The target is a metal sensitive transcriptional repressor from Desulfovibrionaceae, possibly just one domain of it.

Target sequence: MNANASTSEKEQEQIKHNVLSRMKRIEGQVRGIQRMIEDGKECEDILVQVRAVRSALQSANKLILKRYMLRCYNEAVLESHDGHDEHEALEKFIKVLTGFLEG

Starting binder: SKSRREIILELAREVYEKARRRYGEAMAKFMDAVFEYLEGLSDEKIERILRLLIDLFDADDDDQ

Co-folded model of the target and the binder:
Amino acid sequence: MNANASTSEKEQEQIKHNVLSRMKRIEGQVRGIQRMIEDGKECEDILVQVRAVRSALQSANKLILKRYMLRCYNEAVLESHDGHDEHEALEKFIKVLTGFLEG
Amino acid sequence: SKSRREIILELAREVYEKARRRYGEAMAKFMDAVFEYLEGLSDEKIERILRLLIDLFDADDDDQ
């Protein structure tokens, strides 16, 4: 019975709900951009909103990555019985981190 | 001015400290393992990854 695992799992659920909420807001923003295009709004005004959506997505992506970090930590530290499991979890995490930098 | 190596070591220490403070010693040790796995990458990528890790510890800052 591992208090650290329970705490991490609870935080992973909190992050999941936060990400879902952010994604719902982003969906609304994208629908707003669709209406701006349909209404013939100026390109400059539309691009301002596109930049806002991109920023919101980057913020949400960091939370998704944080949740993944917590999962990799659990696998590498709390569930690992040998170096293979730890090594595999670390490799997965590093691959995702480098991919995140490149986009 | 600091060398890139000095900057990397300072960032790694910051990652360790944020991990320890937020999640305890086990997470801090996990971050040490992550840092060790970054060997073989360019120093530029290592710095960017360490800064990303710092951002991750700050990203869910509902507590502050």
């Amino acid at each position: 019975m591992n208090a650290n695992a329970s705490t991490s799992e609870k935080e992973q659920e909190q992050i999941k709900h936060n990400v879902l909420s952010r994604m719902k807001r982003i969906e609304g923003q994208v629908r707003g951009i669709q209406r701006m295009i349909e209404d013939g709004k100026e390109c400059e005004d539309i691009l301002v909103q596109v930049r806002a959506v991109r920023s919101a997505l980057q913020s949400a992506n960091k939370l998704i990555l944080k949740r993944y970090m917590l999962r990799c930590y659990n696998e590498a530290v709390l569930e690992s019985h040998d170096g293979h499991d730890e090594h595999e979890a670390l490799e997965k995490f590093i691959k995702v981190l480098t991919g995140f930098l490149e986009g | 001015s600091k060398s890139r190596r000095e900057i990397i070591l300072e960032l790694a220490r910051e990652v360790y400290e944020k991990a320890r403070r937020r999640y305890g010693e086990a997470m801090a040790k996990f971050m040490d393992a992550v840092f060790e796995y970054l060997e073989g990458l360019s120093d530029e990528k290592i710095e960017r990854i360490l800064r990303l890790l710092i951002d991750l510890f700050d990203a869910d800052d509902d507590d502050q």

All structures and binding outcomes here are computational predictions, and none has been measured.

## Step 1: Positions 30 and 56

What happens when the binder takes F to W at position 30 and L to M at 56? F30, on its second helix, sits among target C72, Y73, A76, V77, L90 and F93. L56, on its third, meets target K62, L65 and K66.

The pair ranks higher than the start and becomes the reference, the design that later swaps build on and are compared with. W30 keeps the same neighbors, while M56 trades target K62 for M69. A broader ring and a flexible chain may fill these largely nonpolar sites better, though neither is tested alone.

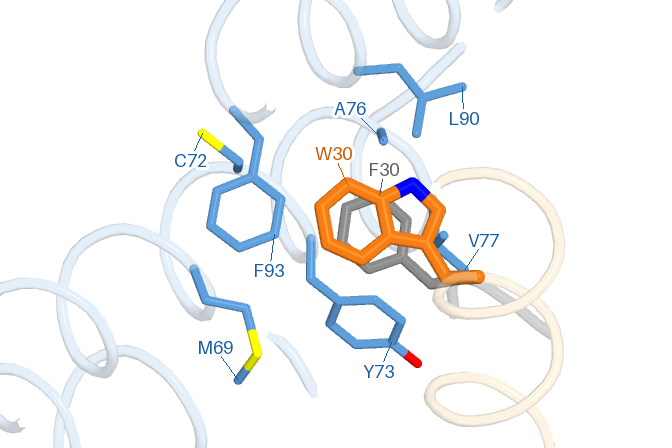
F to W at 30 near target Y73, L90 and F93, with the old side chain gray, the new orange and target residues blue. In every panel, a dashed line is a polar contact in that particular model; the discussion ignores those that don't recur across predictions.

## Step 2: Positions 23 and 38

How does Y to V at position 23 fare with L to I at 38? Y23, on the binder's first helix, hydrogen-bonds to target E11 and lies against L70. L38 touches target I94.

The design ranks far lower. I38 still meets I94, but V23 has no lasting partner, probably because it lacks tyrosine's reach and hydroxyl.

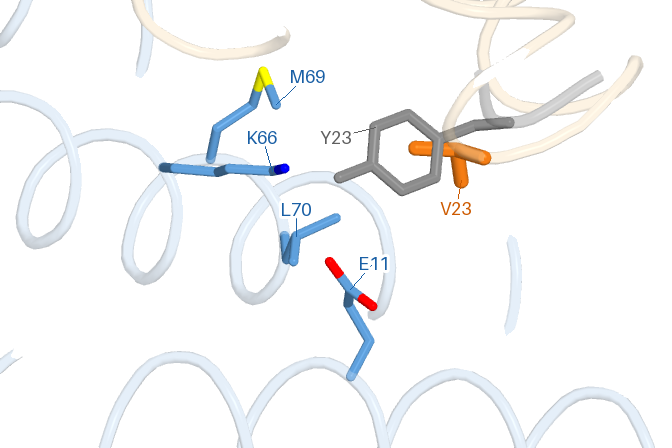
Y to V at 23, with target E11, K66, M69 and L70.

## Step 3: Positions 52 and 63

What comes of L to W at position 52 and D to Q at 63? L52 rests against target L65 and F100, and the loop residue D63 forms a salt bridge with target R25.

These swaps are predicted to be strongly deleterious. W52 spreads to target N61, K62 and L101, and Q63 hydrogen-bonds to target N18. However, binder L38, K45 and R48 lose nonpolar contacts, suggesting that the bulky ring pushes the helices away.

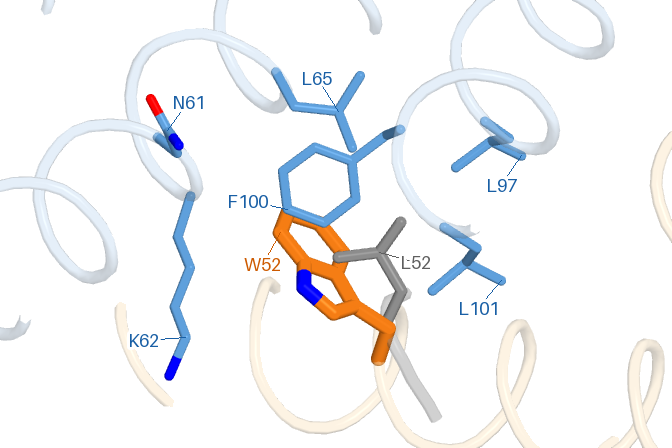
L to W at 52, with target K62, L65, F100 and L101.

## Step 4: Positions 22 and 59

What about R to E at position 22 and A to Q at 59? Binder R22 sits near the like-charged target K66. In the loop, A59 touches target L63 and makes a backbone hydrogen bond with K66.

The change is predicted to be about neutral, so the reference stays. E22 pairs with K66 and Q59 hydrogen-bonds to target S59, but binder Y23 loses its bond to target E11. Gains and losses may cancel.

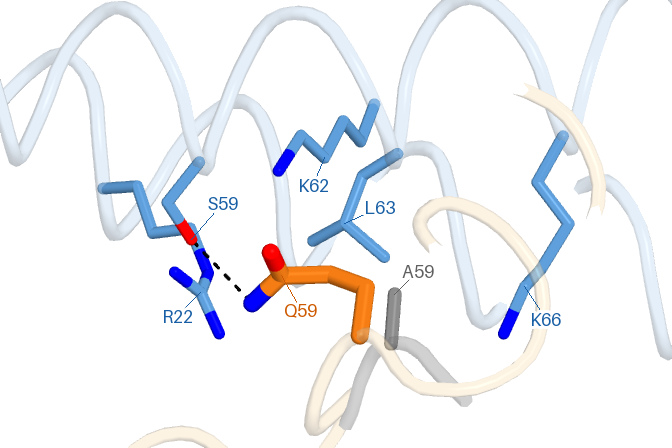
A to Q at 59, with target S59, K62, L63 and K66.

## Step 5: Positions 30 and 33

What follows from W to I at position 30 and A to K at 33? W30 occupies the patch between target Y73 and F93, and A33 touches target L90.

This variant ranks far lower, and its placement on the target is too uncertain to read contacts from. Isoleucine may underfill the tryptophan's site, but the lysine's share is unknown.

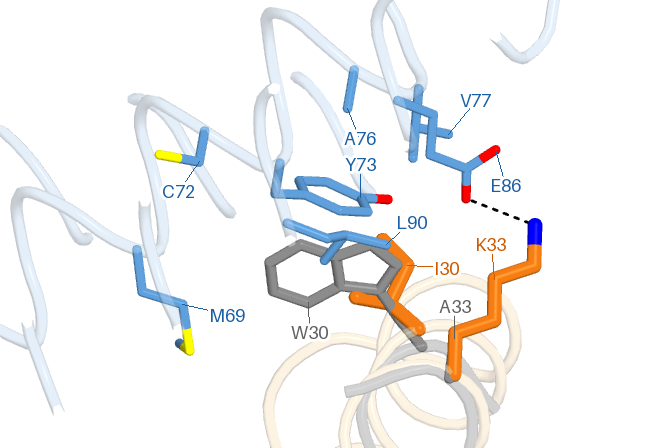
W to I at 30 and A to K at 33, with target Y73, E86 and L90.

## Step 6: Positions 33, 37 and 49

How do A to F at position 33, Y to L at 37 and I to Q at 49 combine? A33 meets target L90. Y37 hydrogen-bonds to target H87 and covers L90, E91 and I94, while I49 touches target L97 and L101.

Together they are predicted to be strongly deleterious. No reliable arrangement emerges, so contacts cannot explain why. Crowding at 33 and a polar amide beside the target's leucines are both possibilities.

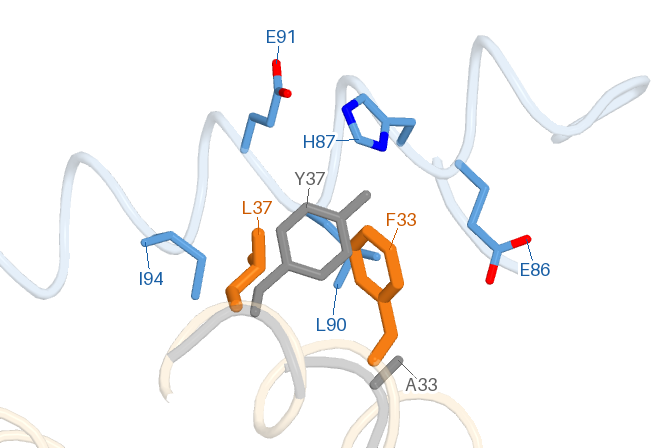
Y to L at 37 and A to F at 33, overlaid on the earlier pose, with target H87, L90 and I94.

## Step 7: Positions 34 and 48

What do V to K at position 34 and R to L at 48 do? V34 nestles against target L90 and F93. R48 lies along target L101 and hydrogen-bonds to its backbone.

The result ranks far below the reference. K34 finds no stable contact, and L48 only grazes L101. A charge probably suits this greasy surface poorly, and leucine's side chain cannot supply arginine's hydrogen bond.

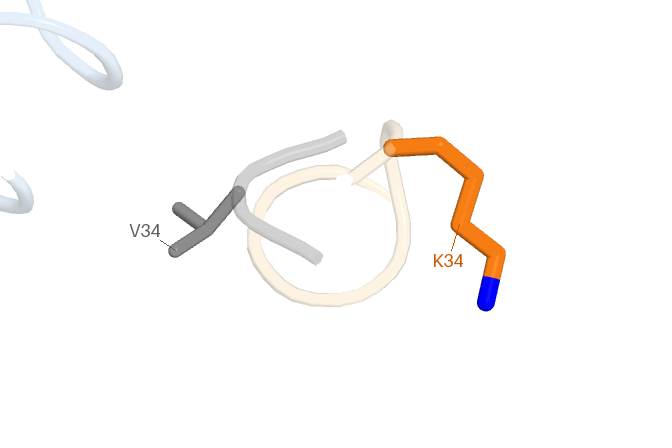
V to K at 34, with the old binder overlaid on the new pose and no target residue close enough to draw.

## Step 8: Positions 49 and 63

Where do I to M at position 49 and D to S at 63 lead? I49 contacts target L97 and L101, and D63 pairs with target R25.

The design ranks lower. M49 keeps both leucines and adds target T98, while S63 has no consistent partner. Losing the salt bridge is a plausible cost, though methionine may also fit less well.

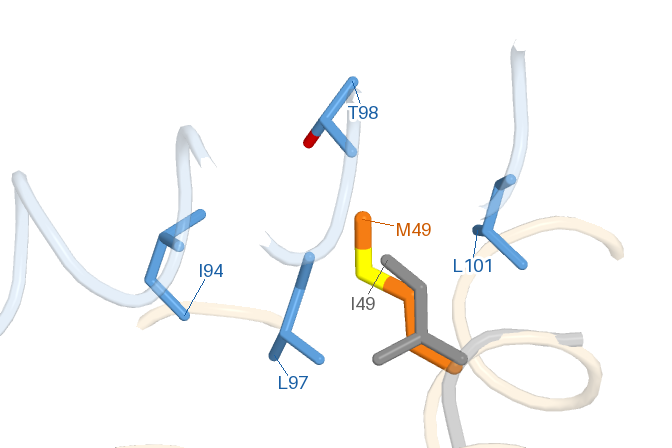
I to M at 49, with target I94, L97, T98 and L101.

## Step 9: Positions 31 and 34

What is the effect of M to F at position 31 and V to Y at 34? On the binder's second helix, M31 touches target M69, and V34 touches target L90 and F93.

A strongly deleterious effect is predicted. F31 gains F93, while Y34 leaves it for target I94, and binder I49 loses target L97. The added rings may be too bulky for the helices to settle as before.

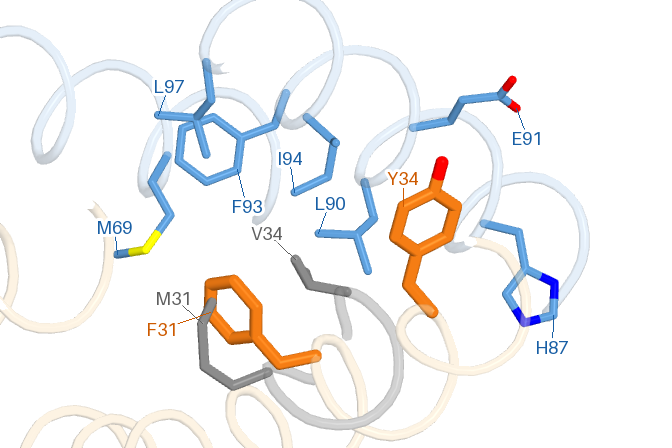
V to Y at 34 and M to F at 31, with target M69, L90, F93 and I94.

## Step 10: Positions 30, 56 and 61

What if the binder takes W to R at position 30, M to L at 56 and D to A at 61? W30 sits by target Y73 and F93, and M56 by target L65, K66 and M69. The loop's D61 pairs with target K66, makes a backbone hydrogen bond with N18 and lies near the like-charged E11.

The ranking is far lower. L56 keeps the same neighbors, and A61 gives up the salt bridge but touches target I15. R30 pairs with target E86 while abandoning C72, A76, L90 and F93, likely a poor exchange for nonpolar burial.

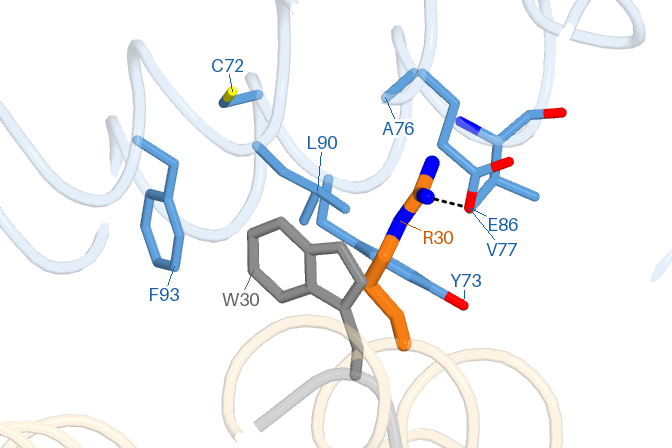
W to R at 30, with target Y73, E86, L90 and F93.

## Step 11: Positions 38, 53 and 61

How do L to I at position 38, L to V at 53 and D to T at 61 fare? L38 meets target I94, L53 spans target F93 and L97, and D61 pairs with target K66.

The set is predicted to be deleterious. I38 retains I94, and T61 touches target E11, I15 and K66 without a salt bridge. V53 no longer reaches F93, so the shorter chain may leave a gap.

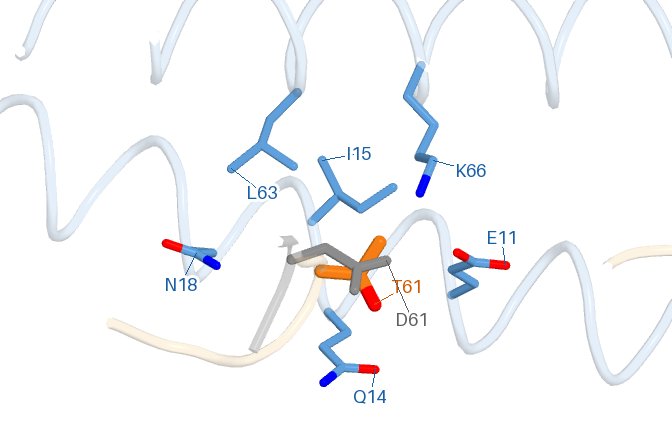
D to T at 61, with target E11, I15, N18 and K66.

## Step 12: Positions 22, 53 and 60

What results from R to A at position 22, L to E at 53 and D to N at 60? Binder R22 is near target K66, L53 lies against target F93 and L97, and D60 has a backbone hydrogen bond with the target's own R22.

This combination ranks much lower and cannot be placed on the target with confidence. Burying glutamate against nonpolar residues is a likely cause, though it is not isolated.

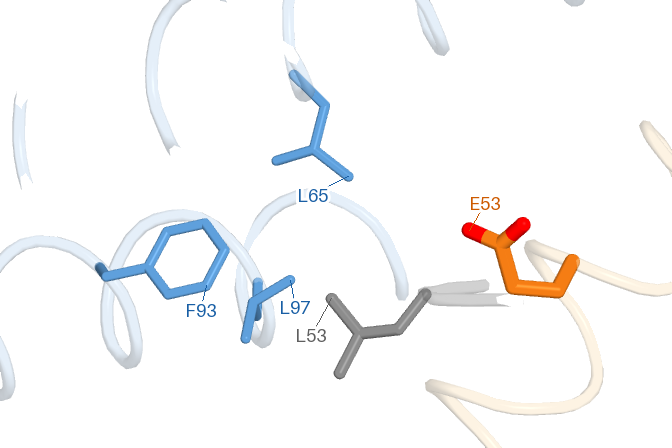
L to E at 53, overlaid on the earlier pose, with target L65, F93 and L97.

## Step 13: Positions 23 and 61

What happens with Y to Q at position 23 and D to A at 61? Y23 hydrogen-bonds to target E11 and leans on L70, while D61 engages target N18 and K66.

The variant ranks lower. Q23 preserves the hydrogen bond but loses L70, and A61 makes no lasting contact. As with valine in step 2, the missing ring may matter.

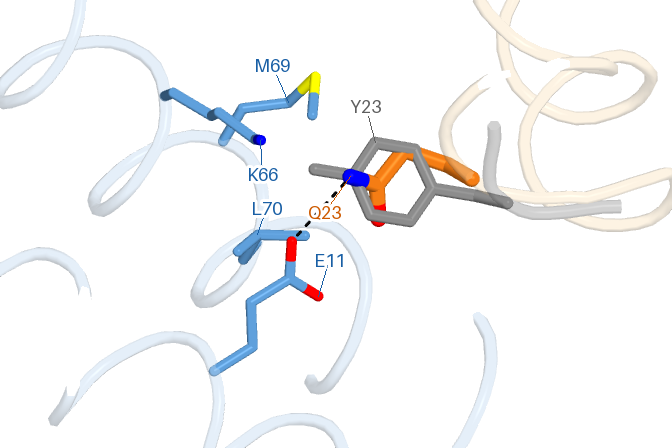
Y to Q at 23, with target E11, K66, M69 and L70.

## Step 14: Positions 26, 55 and 57

What do A to R at position 26, D to S at 55 and F to N at 57 bring? A26 just brushes target Y73, D55 lies against target K62, and F57 against target M69.

They are predicted to be strongly deleterious. R26 skims the target's N terminus and Y73, V77 and L78. S55 and N57 only graze target K62 and K66, respectively. Firm contacts become glancing ones, and losing the ring against M69 may be especially costly.

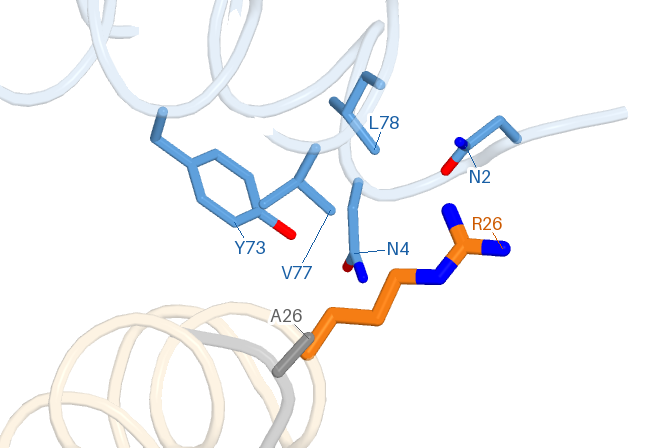
A to R at 26, with target N2, N4, Y73, V77 and L78.

## Step 15: Positions 26, 30 and 56

How about A to L at position 26, W to M at 30 and M to I at 56? A26 is at the edge of target Y73, W30 covers the patch including target A76 and F93, and M56 meets target L65, K66 and M69.

The design ranks below the reference. L26 settles against Y73 and target V77, and I56 keeps the same partners. M30 holds most of the patch but loses A76, so it may be an incomplete substitute for the broad ring.

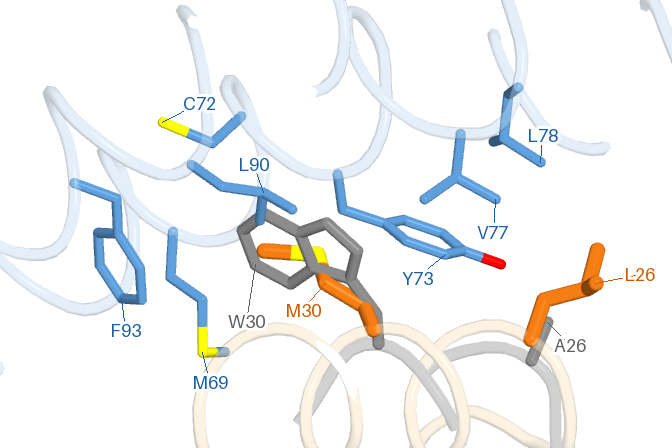
W to M at 30 and A to L at 26, with target Y73, V77, L90 and F93.

## Step 16: Positions 33, 37 and 61

What follows from A to R at position 33, Y to V at 37 and D to A at 61? A33 touches target L90, and Y37 extends across target H87, L90, E91 and I94. D61 pairs with target K66 but sits near E11.

This design ranks higher and becomes the new reference. R33 forms a salt bridge with target E86, V37 keeps L90 and I94, and A61 rests against target I15. Unlike step 10, this reaches E86 with W30 intact, which may explain the gain. No swap earns sole credit, and A61 also appears in lower-ranking designs.

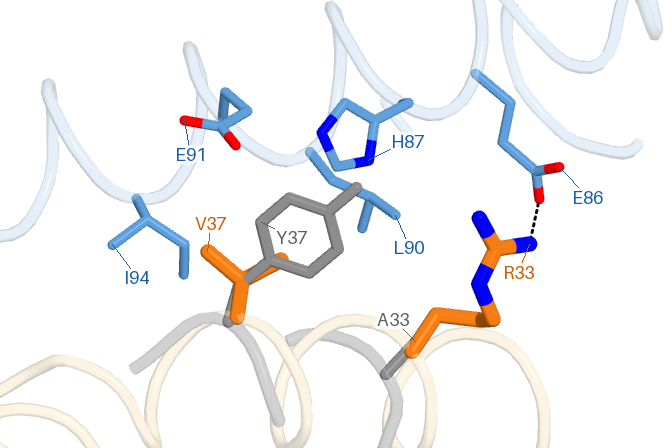
Y to V at 37 and A to R at 33, with target E86, H87, L90 and I94.

## Step 17: Positions 30, 45 and 60

What comes of W to R at position 30, K to Q at 45 and D to P at 60? W30 contacts target M69, C72, Y73, A76, L90 and F93. K45 pairs with target E102, and D60 lightly touches target R22 and L63.

The swaps are predicted to be strongly deleterious, and no dependable complex emerges. Arginine at 30 again accompanies a large drop, though the lost salt bridge or a stiffened loop could contribute.

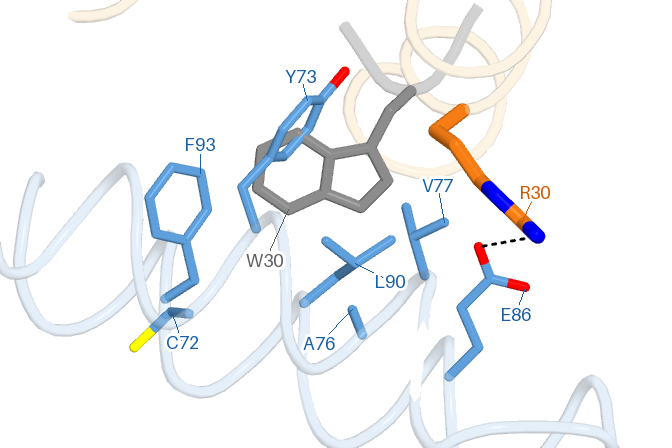
W to R at 30, with target C72, Y73, E86, L90 and F93.

## What this target wants

The best design comes from step 16 and carries W30, R33, V37, M56 and A61. It ranks higher than the start, with a confidently predicted interface.

Final binder: SKSRREIILELAREVYEKARRRYGEAMAKWMDRVFEVLEGLSDEKIERILRLLIDMFDADADDQ

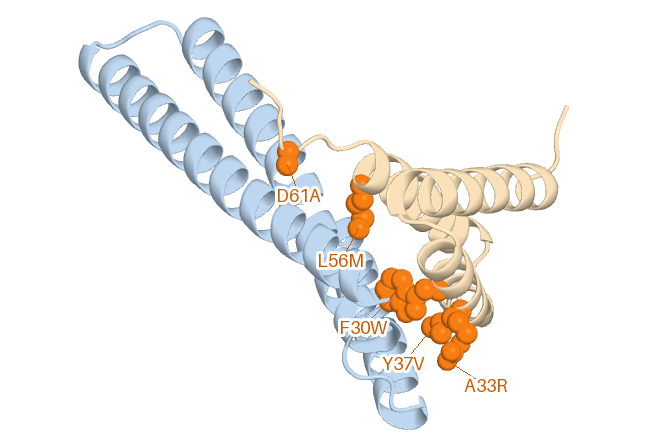
The final complex, with the target pale blue, the binder pale orange and side chains changed from the start as orange spheres.

The predictions favor a nonpolar core. They prefer a large aromatic at binder position 30, against target Y73, L90 and F93, and compact nonpolar residues at 34 and 37, near target I94. On the binder's third helix, L52, L53, M56 and F57 cover the surface formed by target L65, M69, F93, L97 and F100.

Around that core, the favored design places polar groups beside matching partners. Binder Y23 hydrogen-bonds to target E11 and K66 while its ring covers L70, and binder R48 bonds to the backbone of target L101. Binder R33, K45, D55 and D63 pair with target E86, E102, K62 and R22, respectively.

The predictions disfavor designs with charges at 30, 34 or 53, large rings at 34 or 52, or the aromatics removed from 23, 30 or 57. Because swaps always come in groups, these preferences are inferences, best supported at position 30.